An arginine near the end of a short helix stood out on the target, a WYL domain-containing protein from a Chloroflexota bacterium. Its long, positively charged side chain shared the site with leucines and a proline on the same helix, a neighbouring strand and several loops. The binder was a minibinder of 87 residues.

Target sequence: MQFSRRSEPLRLIATRLGLPVVETIMRAATVNEALRITVYYHDERAPDSVATLKRGHGSACQLEVVYDKSPRRAMLHYDIPVERYRKLLGALRRAKFDRLDDEEDLPYTGVDWWLIERAAGSFYHDIALCPTSARGHHREVVLALREHLSEAVHQGV

Starting binder sequence: MSFGKDFGIKDPEAVQAIDVMFELAFEAVARKDLSEETEEEVSETIQGYMDYVQEIKAENGNGEVDPEQKEKLKSYIKRLQDILESN

All structures and binding outcomes described here were predicted by computation, and none came from an assay. Each round made one or two replacements in the working design, the best binder up to that point, and compared the variant against it. The starting binder served first, although it could not be placed on the target with confidence.

Round 1 changed Ala30 to Glu in the binder's first helix, and the model's output was impaired binding. Neither version had a reliable placement, so the loss could not be traced to a contact.

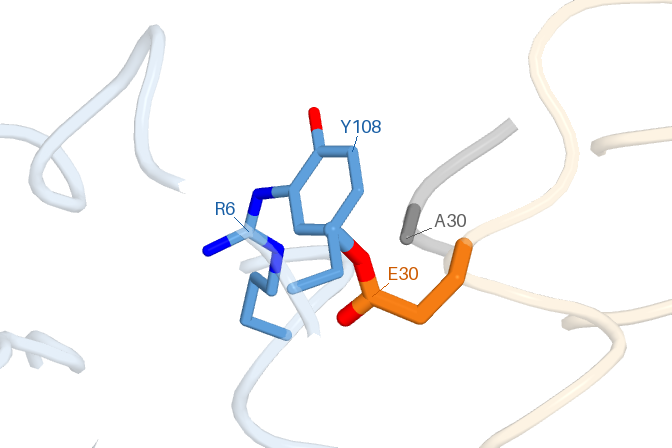
Ala30 to Glu beside target Arg6 and Tyr108, with the old side chain in gray, the new one in orange and target residues in blue. Dashes in these pictures mark polar contacts in a single prediction; some don't hold up in repeat predictions, and the text doesn't count them.

Round 2 introduced Ile18 to Arg in the same helix, and predicted affinity was compromised. The pose remained uncertain, though trading a hydrophobic side chain for a positive one may have been a poor match for an arginine-rich site.

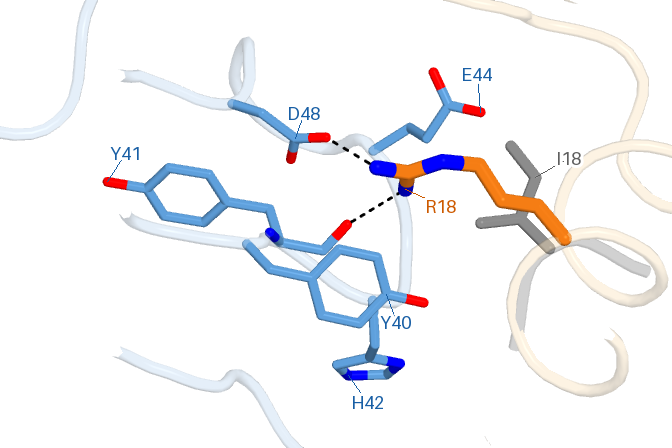
Ile18 to Arg with target Tyr40, Tyr41, His42, Glu44 and Asp48, the old binder laid onto the new pose.

In round 3, the Phe22 to Trp variant was predicted to bind worse than the working design. A larger aromatic ring on the first helix still gave no dependable pose, leaving no contacts to interpret.

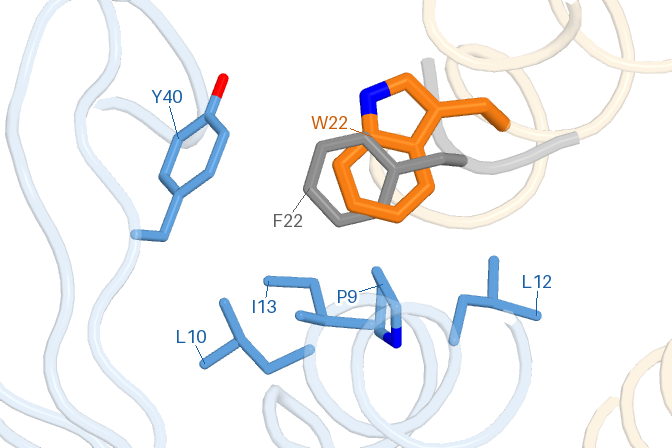
Phe22 to Trp with target Pro9, Leu10, Leu12, Ile13 and Tyr40.

For Ser43 to Gly in the second helix, round 4 returned weaker modelled binding. Glycine removes a hydroxyl and tends to loosen helices, but without a settled pose either explanation was conjecture.

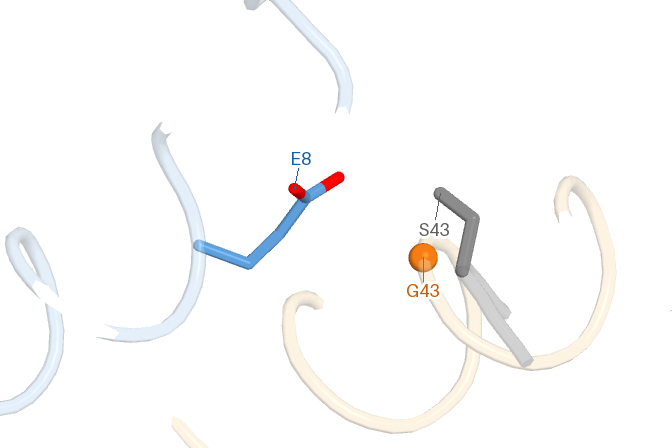
Ser43 to Gly beside target Glu8.

Round 5 combined Lys5 to Glu, in the binder's strand, with Phe22 to Lys, and predicted affinity improved. A confident pose now emerged. Lys22 rested against target Leu12 and formed a salt bridge with target Asp48, showing how lysine can use both its hydrocarbon stem and its charged tip. Glu5 had no lasting contact, though it made the binder's strand more negative. The credit could not be divided, and both replacements entered the working design.

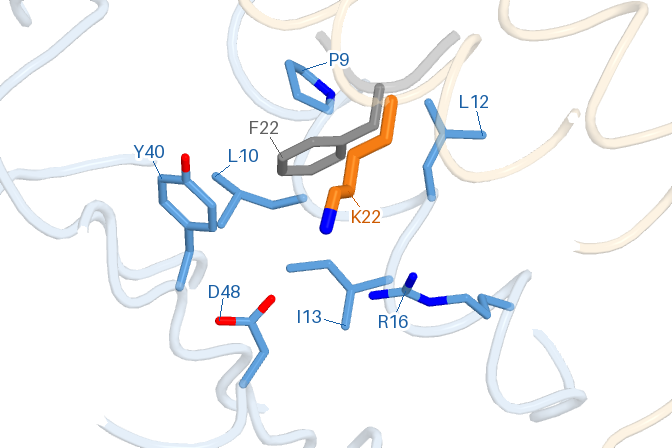
Phe22 to Lys with target residues including Leu12, Arg16, Tyr40 and Asp48.

According to the prediction, round 6's variant, with Phe26 to Tyr and Glu40 to Trp, bound far worse. Phe26, on the first helix, had nestled against target Pro9, Tyr40 and Trp113, while Glu40, on the second, only grazed target Arg5. The variant had no reliable pose. A hydroxyl may have been awkward in that largely nonpolar cluster, but the bulky tryptophan could also have been responsible.

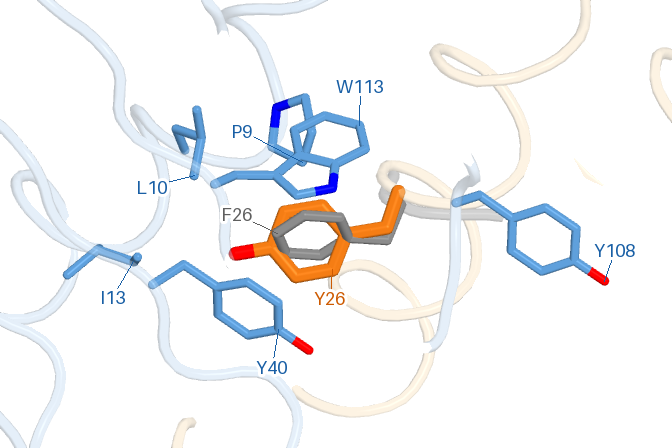
Phe26 to Tyr with target residues including Pro9, Tyr40, Tyr108 and Trp113.

Round 7 paired Lys22 to Arg with Ala25 to Asp, and the output was severely impaired binding in the model. Lys22's contacts with target Leu12 and Asp48 gave way to an uncertain placement, as did Ala25's packing on target Pro9. Arginine kept the positive charge, so the likelier culprit, though unproven, was a carboxylate pressed against the proline ring.

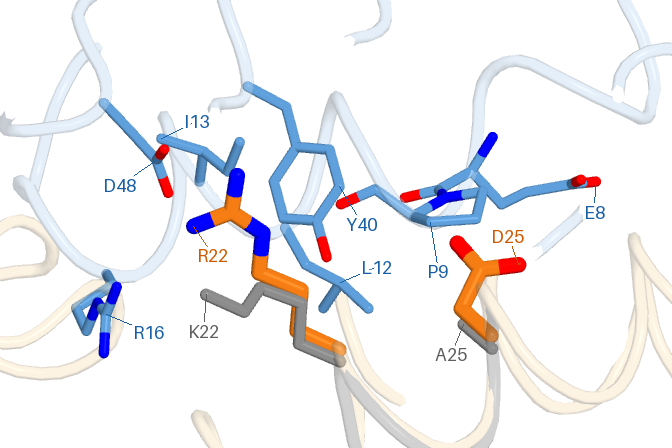
Lys22 to Arg and Ala25 to Asp with target residues including Pro9, Leu12 and Asp48, the variant laid onto the earlier pose.

Introduced alone in round 8, Val29 to Met lowered the expected affinity. Val29 had also leaned on target Pro9 from the first helix, and with methionine the complex became uncertain. The spot apparently suited a compact side chain better than a long, flexible one.

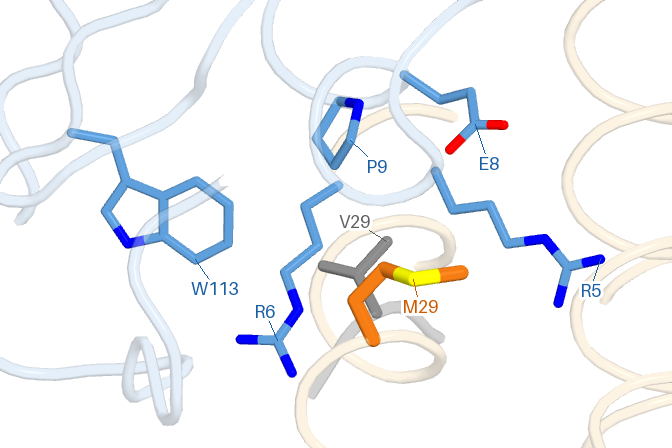
Val29 to Met with target Arg5, Arg6, Glu8, Pro9 and Trp113, the variant laid onto the earlier pose.

In round 9, a variant carrying Asp19 to Asn and Lys57 to Gly was predicted to bind much worse. Asp19, on the first helix, had lain against target Arg16 and formed a salt bridge with it. Lys57, on the second, had brushed target Gly18 and Leu19. The variant removed that charge pair and put glycine in a helix, and either could have cost it a confident pose.

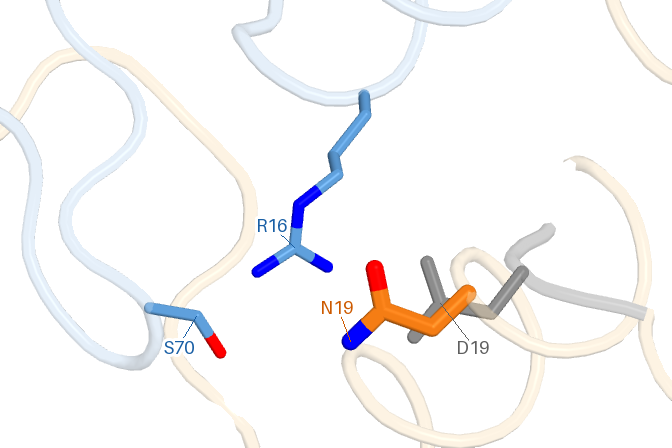
Asp19 to Asn with target Arg16 and Ser70.

Round 10 made Ser43 to Lys and Ile46 to Lys, and computed binding was greatly impaired. Ser43 had hydrogen-bonded to target Glu8, and Ile46 had packed against that glutamate and Leu12. Lysines might seem natural partners for Glu8, yet no trustworthy pose remained. They may have disrupted a close fit, or been repelled by the target's nearby arginines.

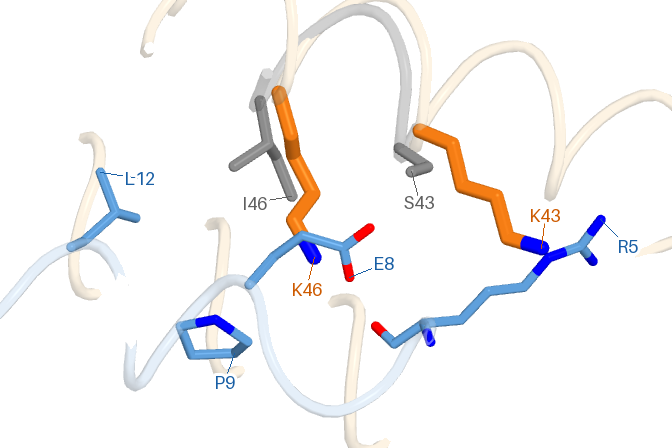
Ile46 to Lys and Ser43 to Lys with target Arg5, Glu8, Pro9 and Leu12, the variant laid onto the earlier pose.

Round 11 introduced Lys57 to Leu, which raised the predicted affinity. Where lysine had only skimmed the target's loop, leucine packed on Gly18, whose lack of a side chain leaves room for a nonpolar neighbour. Binder Gln54 also gained a hydrogen bond to the backbone of target Leu19, and binder Phe7 came to rest on target Val66. Leucine probably helped seat this end of the second helix, and it was carried forward.

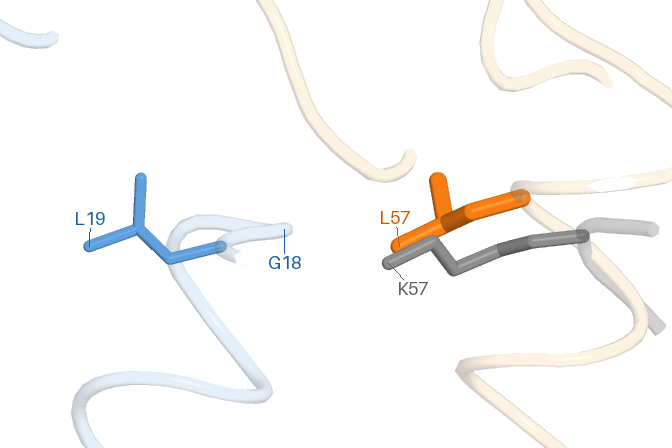
Lys57 to Leu beside target Gly18 and Leu19.

The round 12 variant, Ala30 to Glu with Met50 to Ile, bound far worse according to the prediction. Ala30 had touched target Tyr108, and Met50 had stretched from the second helix across target Arg11, Leu12 and Thr15. With the pose now in doubt, this round alone could not show which replacement mattered.

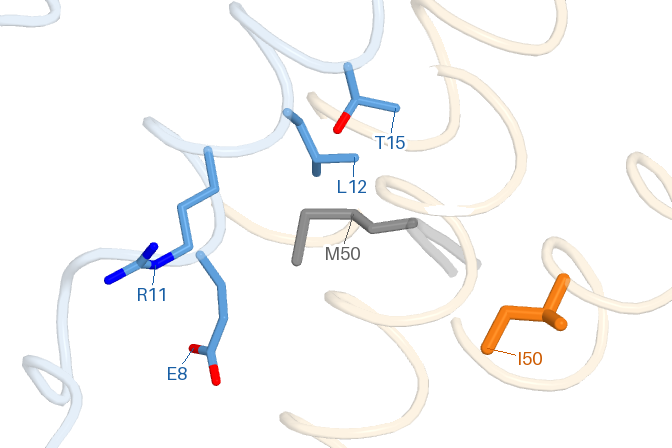
Met50 to Ile with target Glu8, Arg11, Leu12 and Thr15, the variant laid onto the earlier pose.

For Ile9 to Ala, in the loop after the binder's strand, round 13 gave better modelled binding. Isoleucine had made only glancing contact with target Arg73, and alanine had no steady partner, but the pose shifted. Binder Asp6 gained a salt bridge with target Arg16, at the price of approaching the like-charged Asp68. Binder Phe7 left target Val66 and formed a backbone-to-backbone hydrogen bond with Arg16. The smaller side chain seemingly let the loop settle differently, and Ala9 joined the working design.

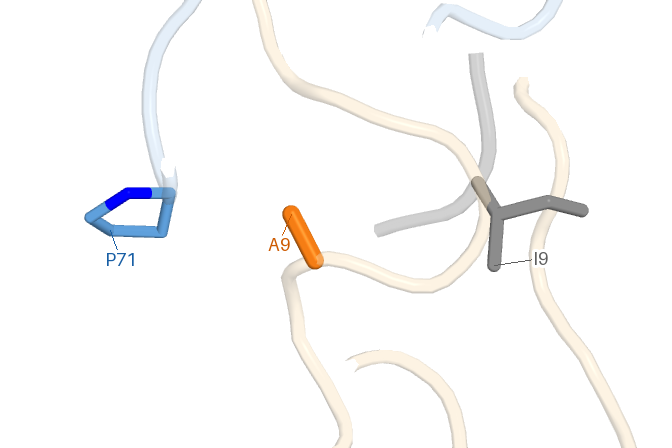
Ile9 to Ala near target Pro71, the old binder laid onto the new pose.

Round 14 introduced Asp19 to Asn together with Ala30 to Glu, and the expected affinity improved. Asn19 held target Arg16 by a hydrogen bond in place of the salt bridge, perhaps affordable now that binder Asp6 supplied a negative charge. Where Ala30 had simply packed on target Tyr108, Glu30 reached Pro107 and hydrogen-bonded to the Tyr108 backbone. Both were kept, with neither's share isolated. Each had appeared in losing variants, which suggested that their value depended on the surrounding sequence and pose.

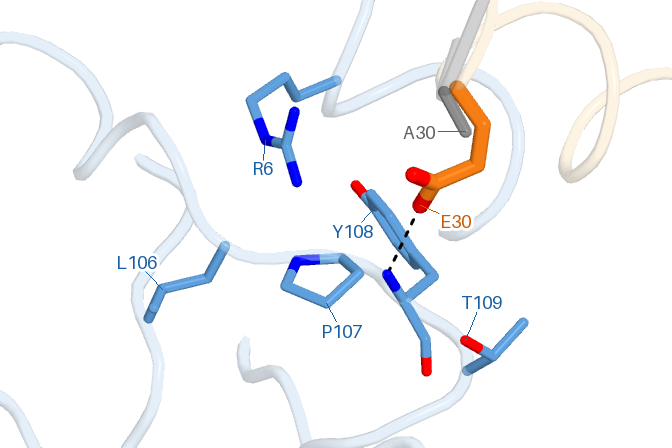
Ala30 to Glu with target Arg6, Leu106, Pro107, Tyr108 and Thr109.

In round 15, the Gly8 to Glu variant was predicted to bind far worse than the working design. Gly8, in the binder's loop, had no steady contact. Glu8 formed a salt bridge with target Arg16 but sat close to target Asp68, while binder Asp6 lost both of those interactions. Binder Gly4 exchanged its backbone-to-backbone bond with target Arg73 for a different hydrogen bond to that residue, and binder Phe3 picked up target Pro20. The new salt bridge thus only replaced an old one, apparently while disturbing the strand pairing.

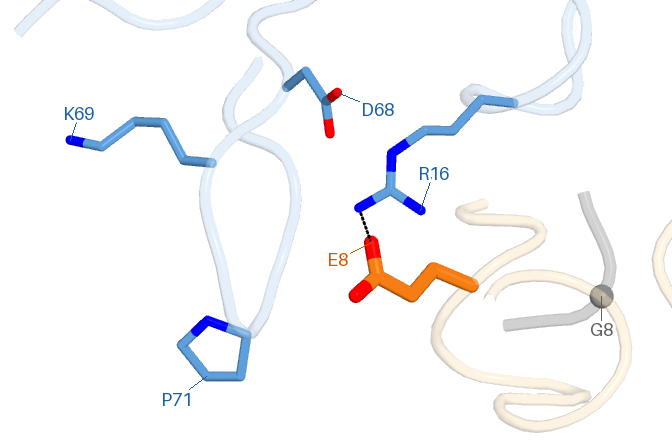
Gly8 to Glu with target Arg16, Asp68, Lys69 and Pro71, the old binder laid onto the new pose.

Round 16 coupled Gly8 to Glu with Thr45 to Val, and the model reported sharply impaired binding. Position 45, in the second helix, had no steady target contact with either side chain. Glu8 again took target Arg16 from binder Asp6 and neared target Asp68, and the backbone pairing of binder Gly4 with target Arg73 was lost. Binder Phe3 now touched target Gly18. The repeated pattern pointed to Glu8 as the main cause.

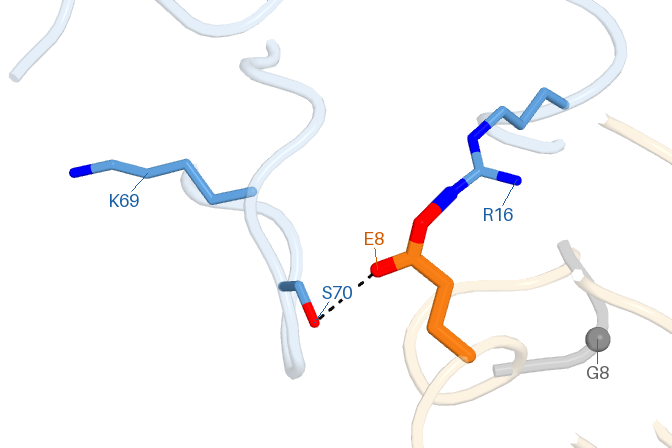
Gly8 to Glu with target Arg16, Lys69 and Ser70, the old binder laid onto the new pose.

Introduced by itself in round 17, Met50 to Ile badly compromised the predicted affinity. Methionine's packing on target Arg11, Leu12 and Thr15 gave way to an unreliable pose. Both side chains are hydrophobic, so shape was the likely issue, as isoleucine is shorter and branches near the backbone. This replacement could also have accounted for the loss in round 12.

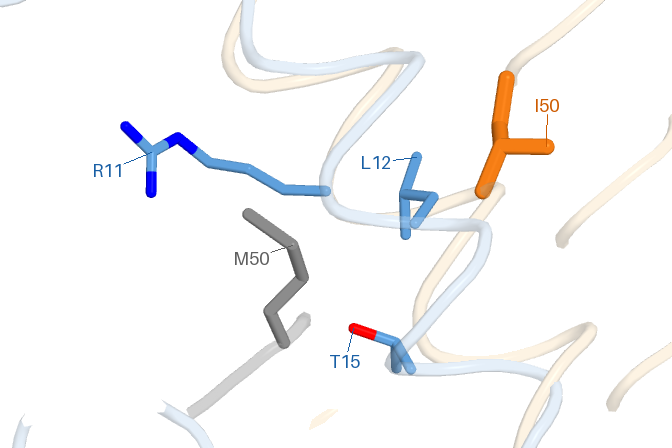
Met50 to Ile with target Arg11, Leu12 and Thr15, the variant laid onto the earlier pose.

The best design overall came from round 14 and carried Lys5 to Glu, Ile9 to Ala, Asp19 to Asn, Phe22 to Lys, Ala30 to Glu and Lys57 to Leu. It had a confident interface and was predicted to bind far better than the starting binder.

Final binder sequence: MSFGEDFGAKDPEAVQAINVMKELAFEAVERKDLSEETEEEVSETIQGYMDYVQEILAENGNGEVDPEQKEKLKSYIKRLQDILESN

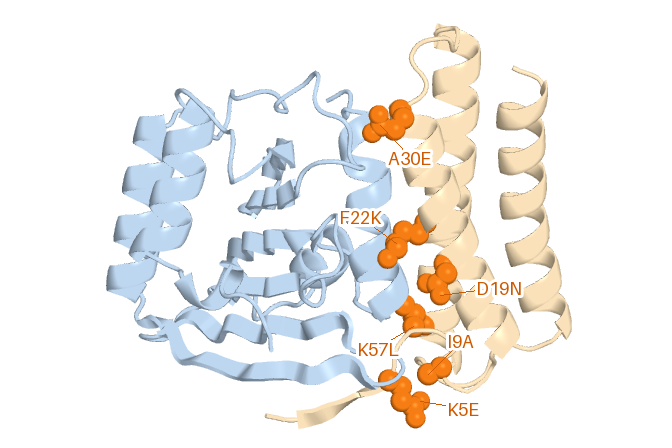
The final complex, with the target in pale blue, the binder in pale orange and side chains that differ from the start as orange spheres.

The predictions favored a binder that covered the target's short helix with well-fitted, mostly nonpolar side chains. Small Ala25, aromatic Phe26 and compact Val29 surrounded target Pro9, while Met21, Ile46, Tyr49, Met50 and the stem of Lys22 gathered on target Leu12. Lys22 stayed there without its earlier salt bridge to target Asp48, despite lying near the like-charged Arg16. Leu57 supplied a hydrophobic contact for target Gly18.

Polar partners were favored around that core. Target Arg16 took a charge from Asp6 and hydrogen bonds from Asn19 and the Phe7 backbone. Ser43 bonded to target Glu8, and Gln54 and Glu30 to the backbone of target loops. The binder's Ser2 and Gly4 paired with the target strand at Met75 and Arg73, followed by a loop that did best with small residues at positions 8 and 9.

The predictions disfavored isoleucine at binder position 50, methionine at 29 and a glutamate at 8 competing for target Arg16. Less certainly, because they were tried only in pairs, they also argued against new charges at 25, 43 and 46 and a hydroxyl on the ring at 26.